User: The target is an ApeI dehydratase-like domain-containing protein from Gammaproteobacteria.

Target sequence: MTKRKPTIISTQTQAQDDNQPSVVITMRVDDDILDFTGHFPGHPLLPGVTQVDWAIYYGQIYLQANSVFQGMEVLKFQEPILPNAEVELELRWVKDKEKLYFSFSSKQGESMSKHSSGRILLGQ

Starting nanobody, numbered sequentially along the chain: QLQLVESGGGLVQAGGSLRLSCTASGSDYPTGWFRQGPGKEREFVAYIGSSTGNAYYADSVKGRFTISRDNAKNTLYLQMNSLKSEDTAVYYCAAIDLFRPEIAVWGKGTRVTVSS

All structures and binding effects here come from computation rather than measurement.

Binder F99 makes backbone hydrogen bonds with target G48 and V49 and rests against both, plus M72 and F77. Binder R100 grazes target H39, P47 and V49. Is binding worse after F99->H and R100->Y?

Model: Yes, it is predicted to be far worse, so the start remains the running best. No reliable pose emerges. Polar histidine may suit that hydrophobic patch poorly, though either substitution could be responsible.

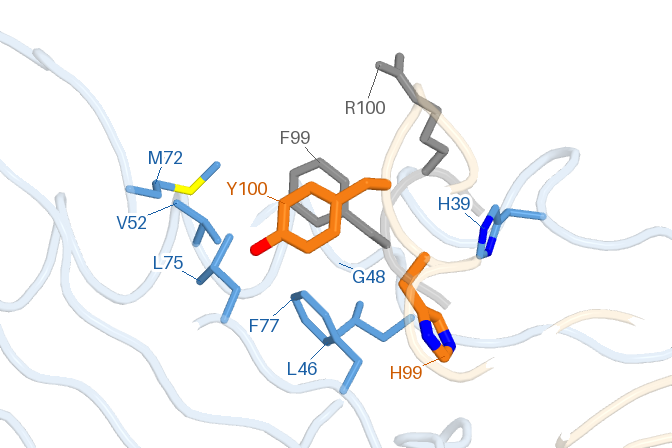
F99->H and R100->Y, with old side chains gray, new ones orange and target residues, including G48, M72 and F77, blue. Here and below, any dashes link polar atoms that lie close in one sampled model; some don't hold up in repeat predictions, and the text doesn't count them.

User: Binder P101 sits against target H39, F40, L45 and P47. Would P101->Y keep, gain or lose binding?

Model: It is expected to lose binding and is dropped. The variant cannot be placed with confidence, but tyrosine may be too bulky here.

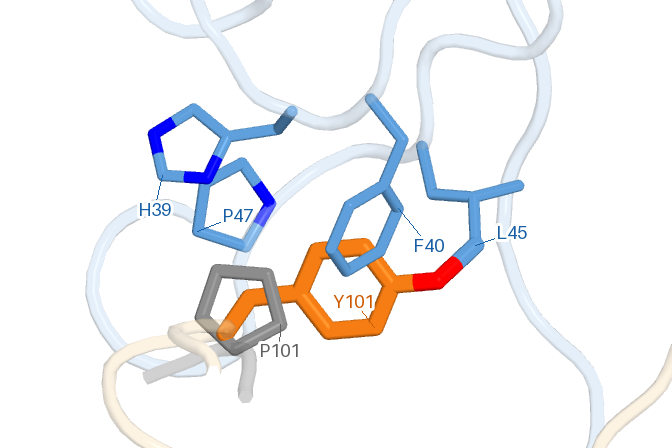
P101->Y beside target H39, F40, L45 and P47.

User: Binder G49 only brushes target Q78 and E79. What is the impact of G49->T on binding strength?

Model: Predicted strength increases, making this the running best. Threonine lightly touches target Q78, E79 and P80. It may fill a little space or steady the backbone, but these faint contacts do not explain the gain.

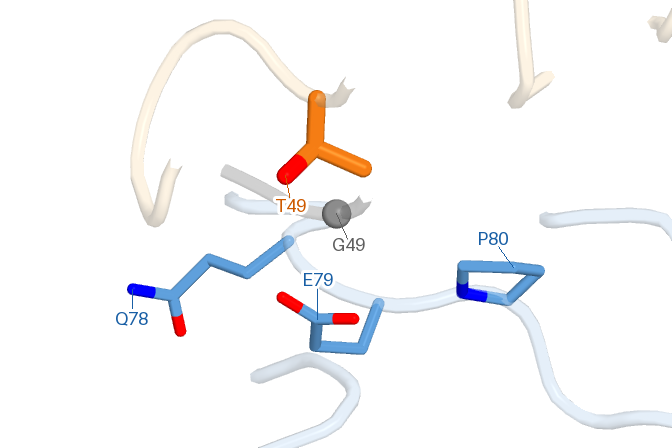
G49->T beside target Q78, E79 and P80.

User: Binder I96 leans on target F40. Briefly, what is the expected effect of I96->L?

Model: It is expected to diminish binding, so I96 stays. There is no dependable pose to inspect. Both residues are hydrophobic, which suggests that the branching of the side chain matters.

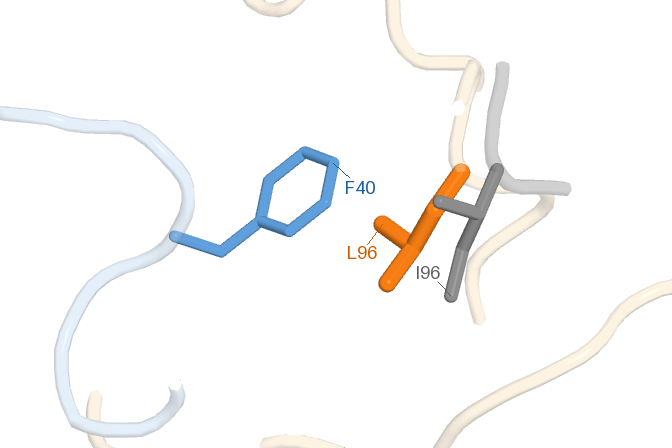
I96->L beside target F40.

User: Binder T52 touches and hydrogen-bonds to target E79, while binder F99 lies against target G48, V49, M72 and F77. Summarise the consequence of T52->H with F99->V.

Model: Greatly reduced binding is predicted, and neither is kept. The pose is uncertain. Valine probably covers less of the hydrophobic patch than phenylalanine, although the histidine could also hurt.

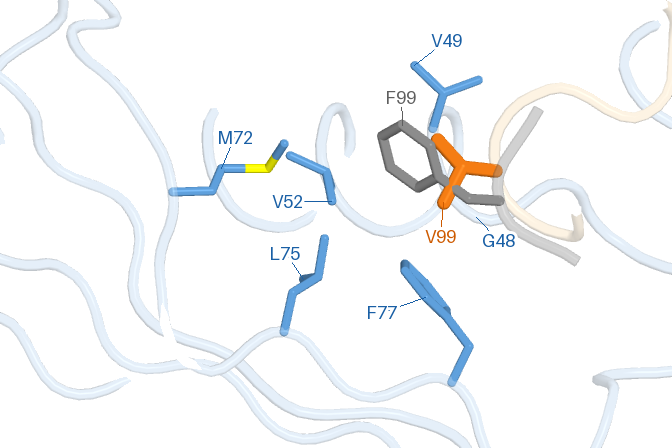
F99->V near target G48, V49, M72 and F77.

User: Binder P101 contacts target H39, F40, L45 and P47, and binder I103 also meets F40. Can I order P101->A with I103->V without worrying about losing binding?

Model: Yes, predicted binding improves, and both join the running best. A101 makes a backbone hydrogen bond to target H39 and sits against H39 and P47. V103 only skims target F40, which binder F34 now contacts. The smaller residues may let the loop settle differently, but neither can be credited alone.

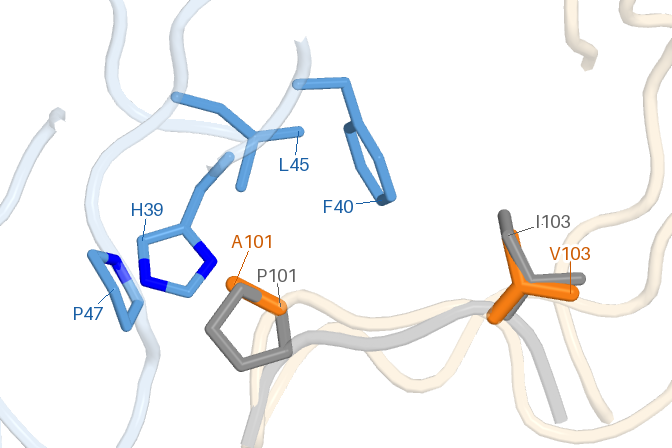
P101->A and I103->V beside target H39, F40, L45 and P47.

User: Binder P30 has no lasting target contact. Does P30->I bind worse than the running best?

Model: No, it is predicted to bind better and is carried forward. I30 grazes target Q78, and binder Y47 gains contact with target L45. The benefit may be indirect, through relaxing proline's constraint on the backbone.

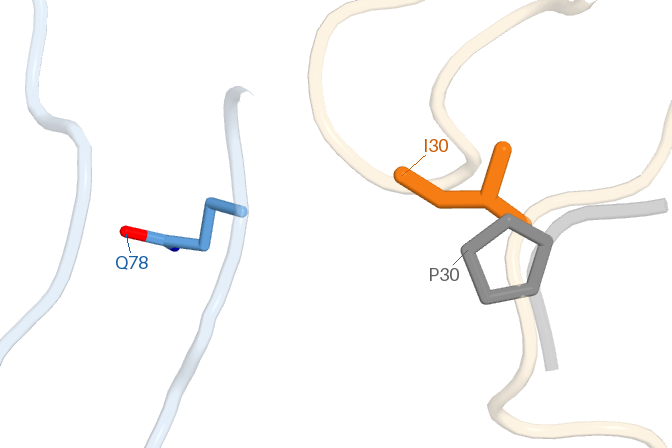
P30->I near target Q78.

User: Binder Y56 lies against target H43, P80 and L82 and hydrogen-bonds to E79. Should Y56->L keep, gain or lose binding?

Model: It is expected to lose a great deal, so Y56 stays. Leucine scarcely reaches target H43 and L82, and binder Y47 loses contact with target L45. Tyrosine's broad ring and its hydroxyl probably both contribute.

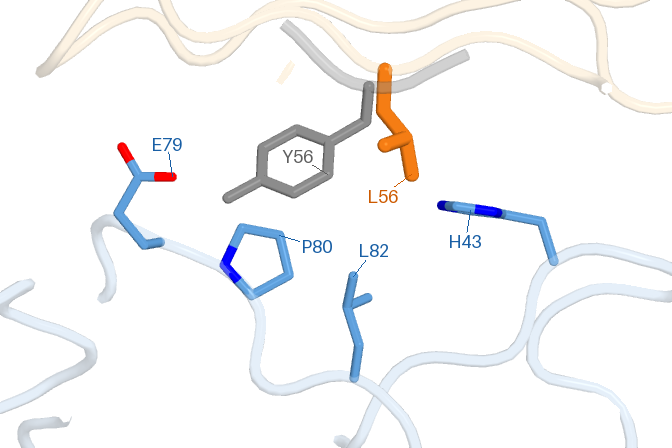
Y56->L beside target H43, E79, P80 and L82.

User: In the running best, binder T49 now touches and hydrogen-bonds to target E79. How does T49->E affect binding strength?

Model: Computed strength decreases sharply, and T49 is retained. The glutamate rests on target Q78 and brings its negative charge close to E79, probably trading a hydrogen bond for repulsion.

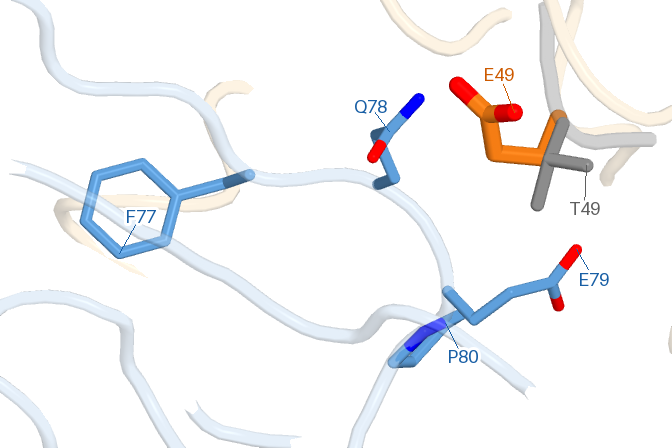
T49->E beside target F77, Q78, E79 and P80.

User: Binder T52 hydrogen-bonds to target E79, and binder R100 brushes target H39. What effect is expected from T52->R with R100->S?

Model: Essentially none is expected, so the running best stands. R52 makes a backbone hydrogen bond to target E79 and contacts E79 and S113, while S100 grazes target H39 and P47. Binder S51 gains hydrogen bonds to target E79 and the Q78 backbone. These additions may merely offset what is given up.

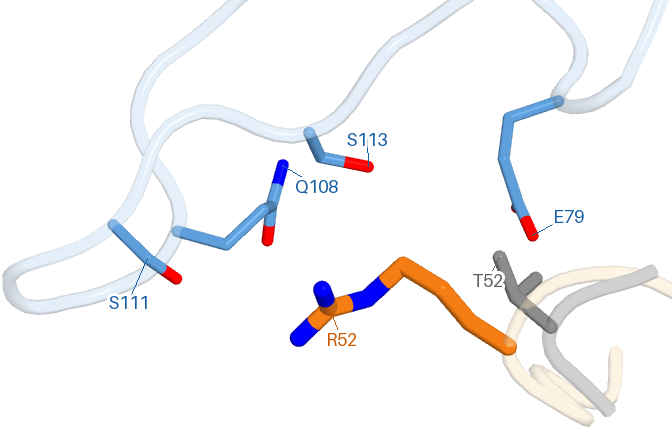
T52->R near target E79, Q108, S111 and S113.

User: Binder A55 makes no persistent contact with the target. Summarise the consequence of A55->P.

Model: Predicted binding is roughly unaltered, and the substitution is not adopted. Proline does not engage the target either, which probably explains the tolerance.

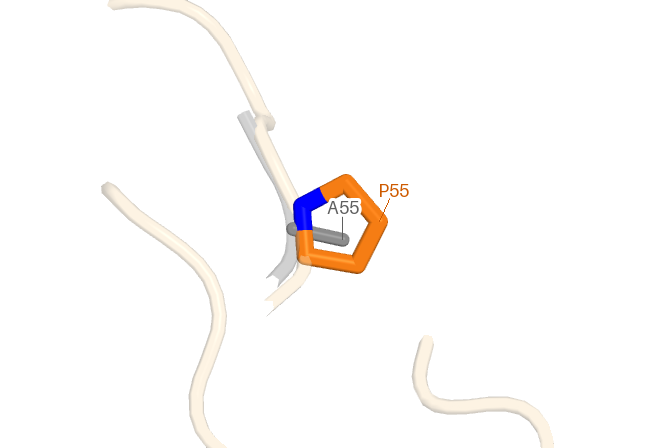
A55->P, with no target residue close enough to draw.

User: Binder L98 nestles against target L45 and F77 and shares a backbone hydrogen bond with G48. Can I order L98->A without risking binding?

Model: No, predicted binding drops, so L98 stays. Alanine keeps the backbone bond and the contact with target F77 but loses L45, suggesting it is too short to fill the space.

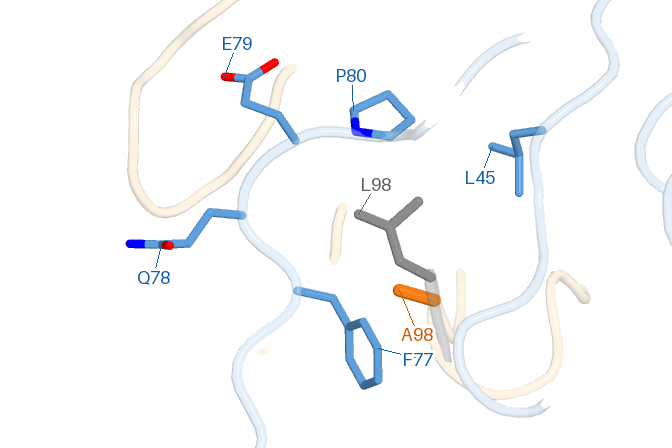
L98->A beside target L45, F77 and P80.

User: Does replacing that same leucine, next to target L45 and F77, through L98->Y give a worse binder than the running best?

Model: Yes, it is modelled as far worse and is set aside. Tyrosine keeps the backbone bond, contacts target L45, F77 and P80, and hydrogen-bonds to target Q51 and the I81 backbone. Those contacts do not explain the loss. Crowding, or the cost of burying a hydroxyl, might outweigh them.

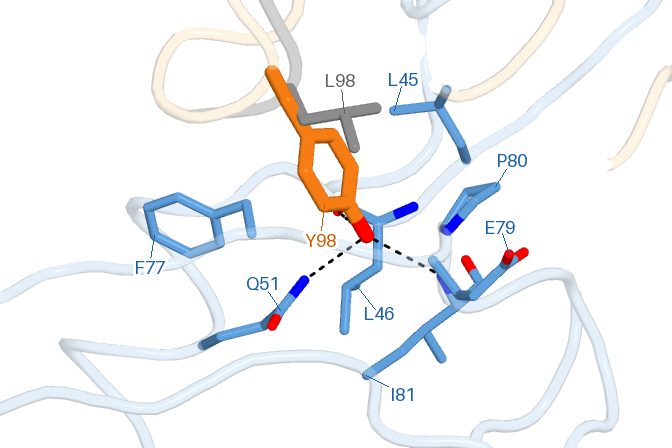
L98->Y among target L45, Q51, F77, P80 and I81.

User: Binder T49 hydrogen-bonds to target E79, and binder A101 rests on target H39 and P47. Would T49->R with A101->G keep, gain or lose binding?

Model: A large loss is predicted, and neither is kept. R49 bonds to the backbone of target F77 instead of to E79. G101 keeps the backbone bond to target H39 but loses alanine's packing. Arginine's bulk, a looser loop or both could be responsible.

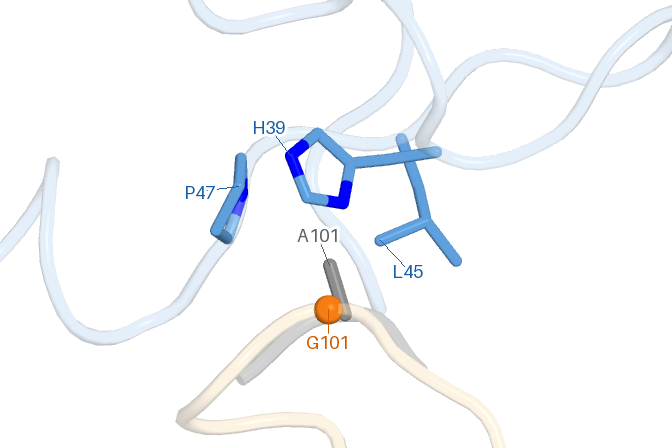
A101->G beside target H39, L45 and P47.

User: Binder F99 covers target G48, V49, M72 and F77, and binder A101 meets target H39 and P47. Identify the impact of F99->L with A101->Y.

Model: Predicted binding strength decreases steeply, leaving the running best unchanged. L99 keeps its backbone bonds but loses target M72. Y101 contacts target L45, L46 and P47, and both it and binder R100 make backbone bonds to target H39. Binder Y47 loses its hold on target H43 and P80, so the pair may shift the nanobody out of position.

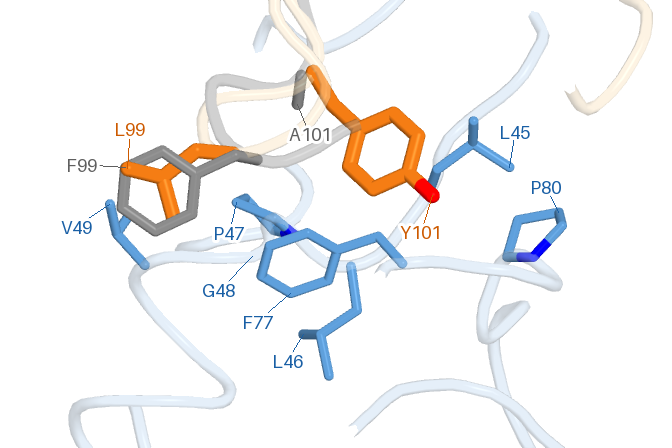
F99->L and A101->Y near target L45, P47, V49 and F77.

User: Binder S50 has no stable target contact in the running best, and binder E102 skims target F40. In short, what should S50->K with E102->R do?

Model: They are expected to have little effect and are not carried forward. K50 makes no lasting contact and R102 only skims target F40, so the new charges probably find no partner.

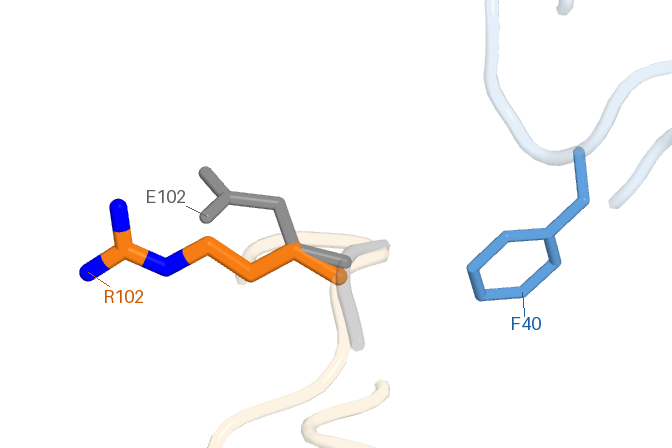
E102->R near target F40.

User: Binder Y47 hydrogen-bonds to target H43 and presses against H43, L45 and P80. Summarise the consequence of Y47->K.

Model: Computed binding is greatly reduced, so Y47 stays. Lysine still touches and bonds to target H43 but loses L45 and P80. A slender, charged chain seems a poor replacement for a ring on this nonpolar surface.

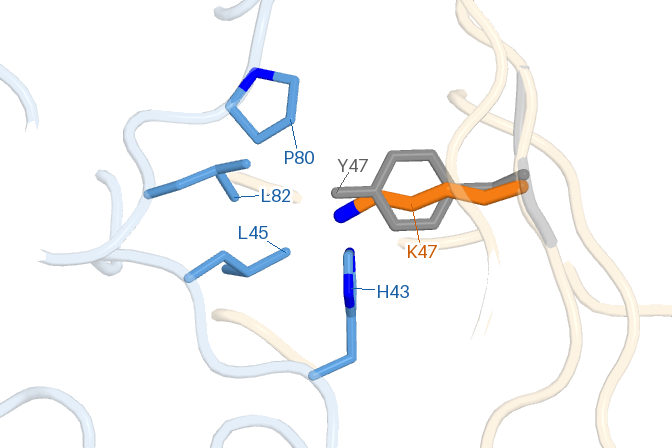
Y47->K beside target H43, L45, P80 and L82.

User: Binder I30 grazes target Q78, and binder F99 sits on target G48, V49, M72 and F77. Can I order I30->D with F99->Y and expect binding to hold?

Model: No, predicted binding drops sharply, and neither is adopted. D30 still grazes target Q78 and Y99 keeps phenylalanine's backbone bonds and packing partners, so the contacts offer no explanation. A hydroxyl in the hydrophobic patch or the new charge at binder position 30 may be costly.

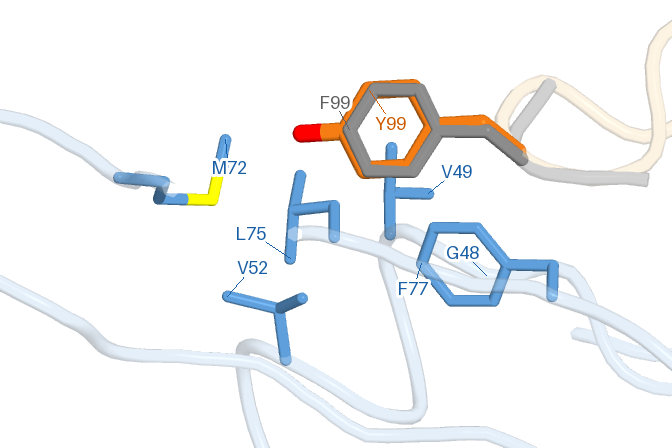
F99->Y among target V49, V52, M72, L75 and F77.

User: Which design is best overall, and what does this target want from a binder?

Model: The best carries P30->I, G49->T, P101->A and I103->V. It is predicted to bind far better than the start, with a confidently modelled interface.

Its sequence: QLQLVESGGGLVQAGGSLRLSCTASGSDYITGWFRQGPGKEREFVAYITSSTGNAYYADSVKGRFTISRDNAKNTLYLQMNSLKSEDTAVYYCAAIDLFRAEVAVWGKGTRVTVSS

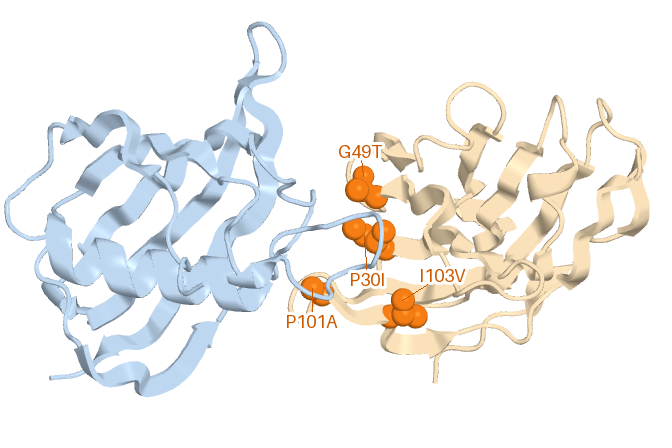
The whole final complex, with the target pale blue, the binder pale orange and side chains that differ from the start as orange spheres.

The predictions favor a closely fitted hydrophobic binder loop whose backbone bonds to target H39, G48 and V49. That means leucine at 98 against target L45 and F77, and isoleucine at 96 against target F40. Phenylalanine at 99 and alanine at 101 also appear preferred, though that evidence comes mostly from paired substitutions.

They also favor tyrosines at binder 47 and 56, combining hydrogen bonds with ring packing around target H43 and P80. Binder F34 and F44 add contacts with target F40 and H43, respectively. Small, neutral polar residues, binder T49, T52 and N54, hydrogen-bond to target E79. At the edge, isoleucine does better than proline at binder 30, while the changes tried at 50, 55 and 102 make little difference.

The predictions argue against long charged residues at binder 49, losing the rings at 47 or 56, shrinking or enlarging 98, and placing a bulky residue at 101. Every variant that replaces F99 also fares far worse. Fit appears to matter more here than extra contacts.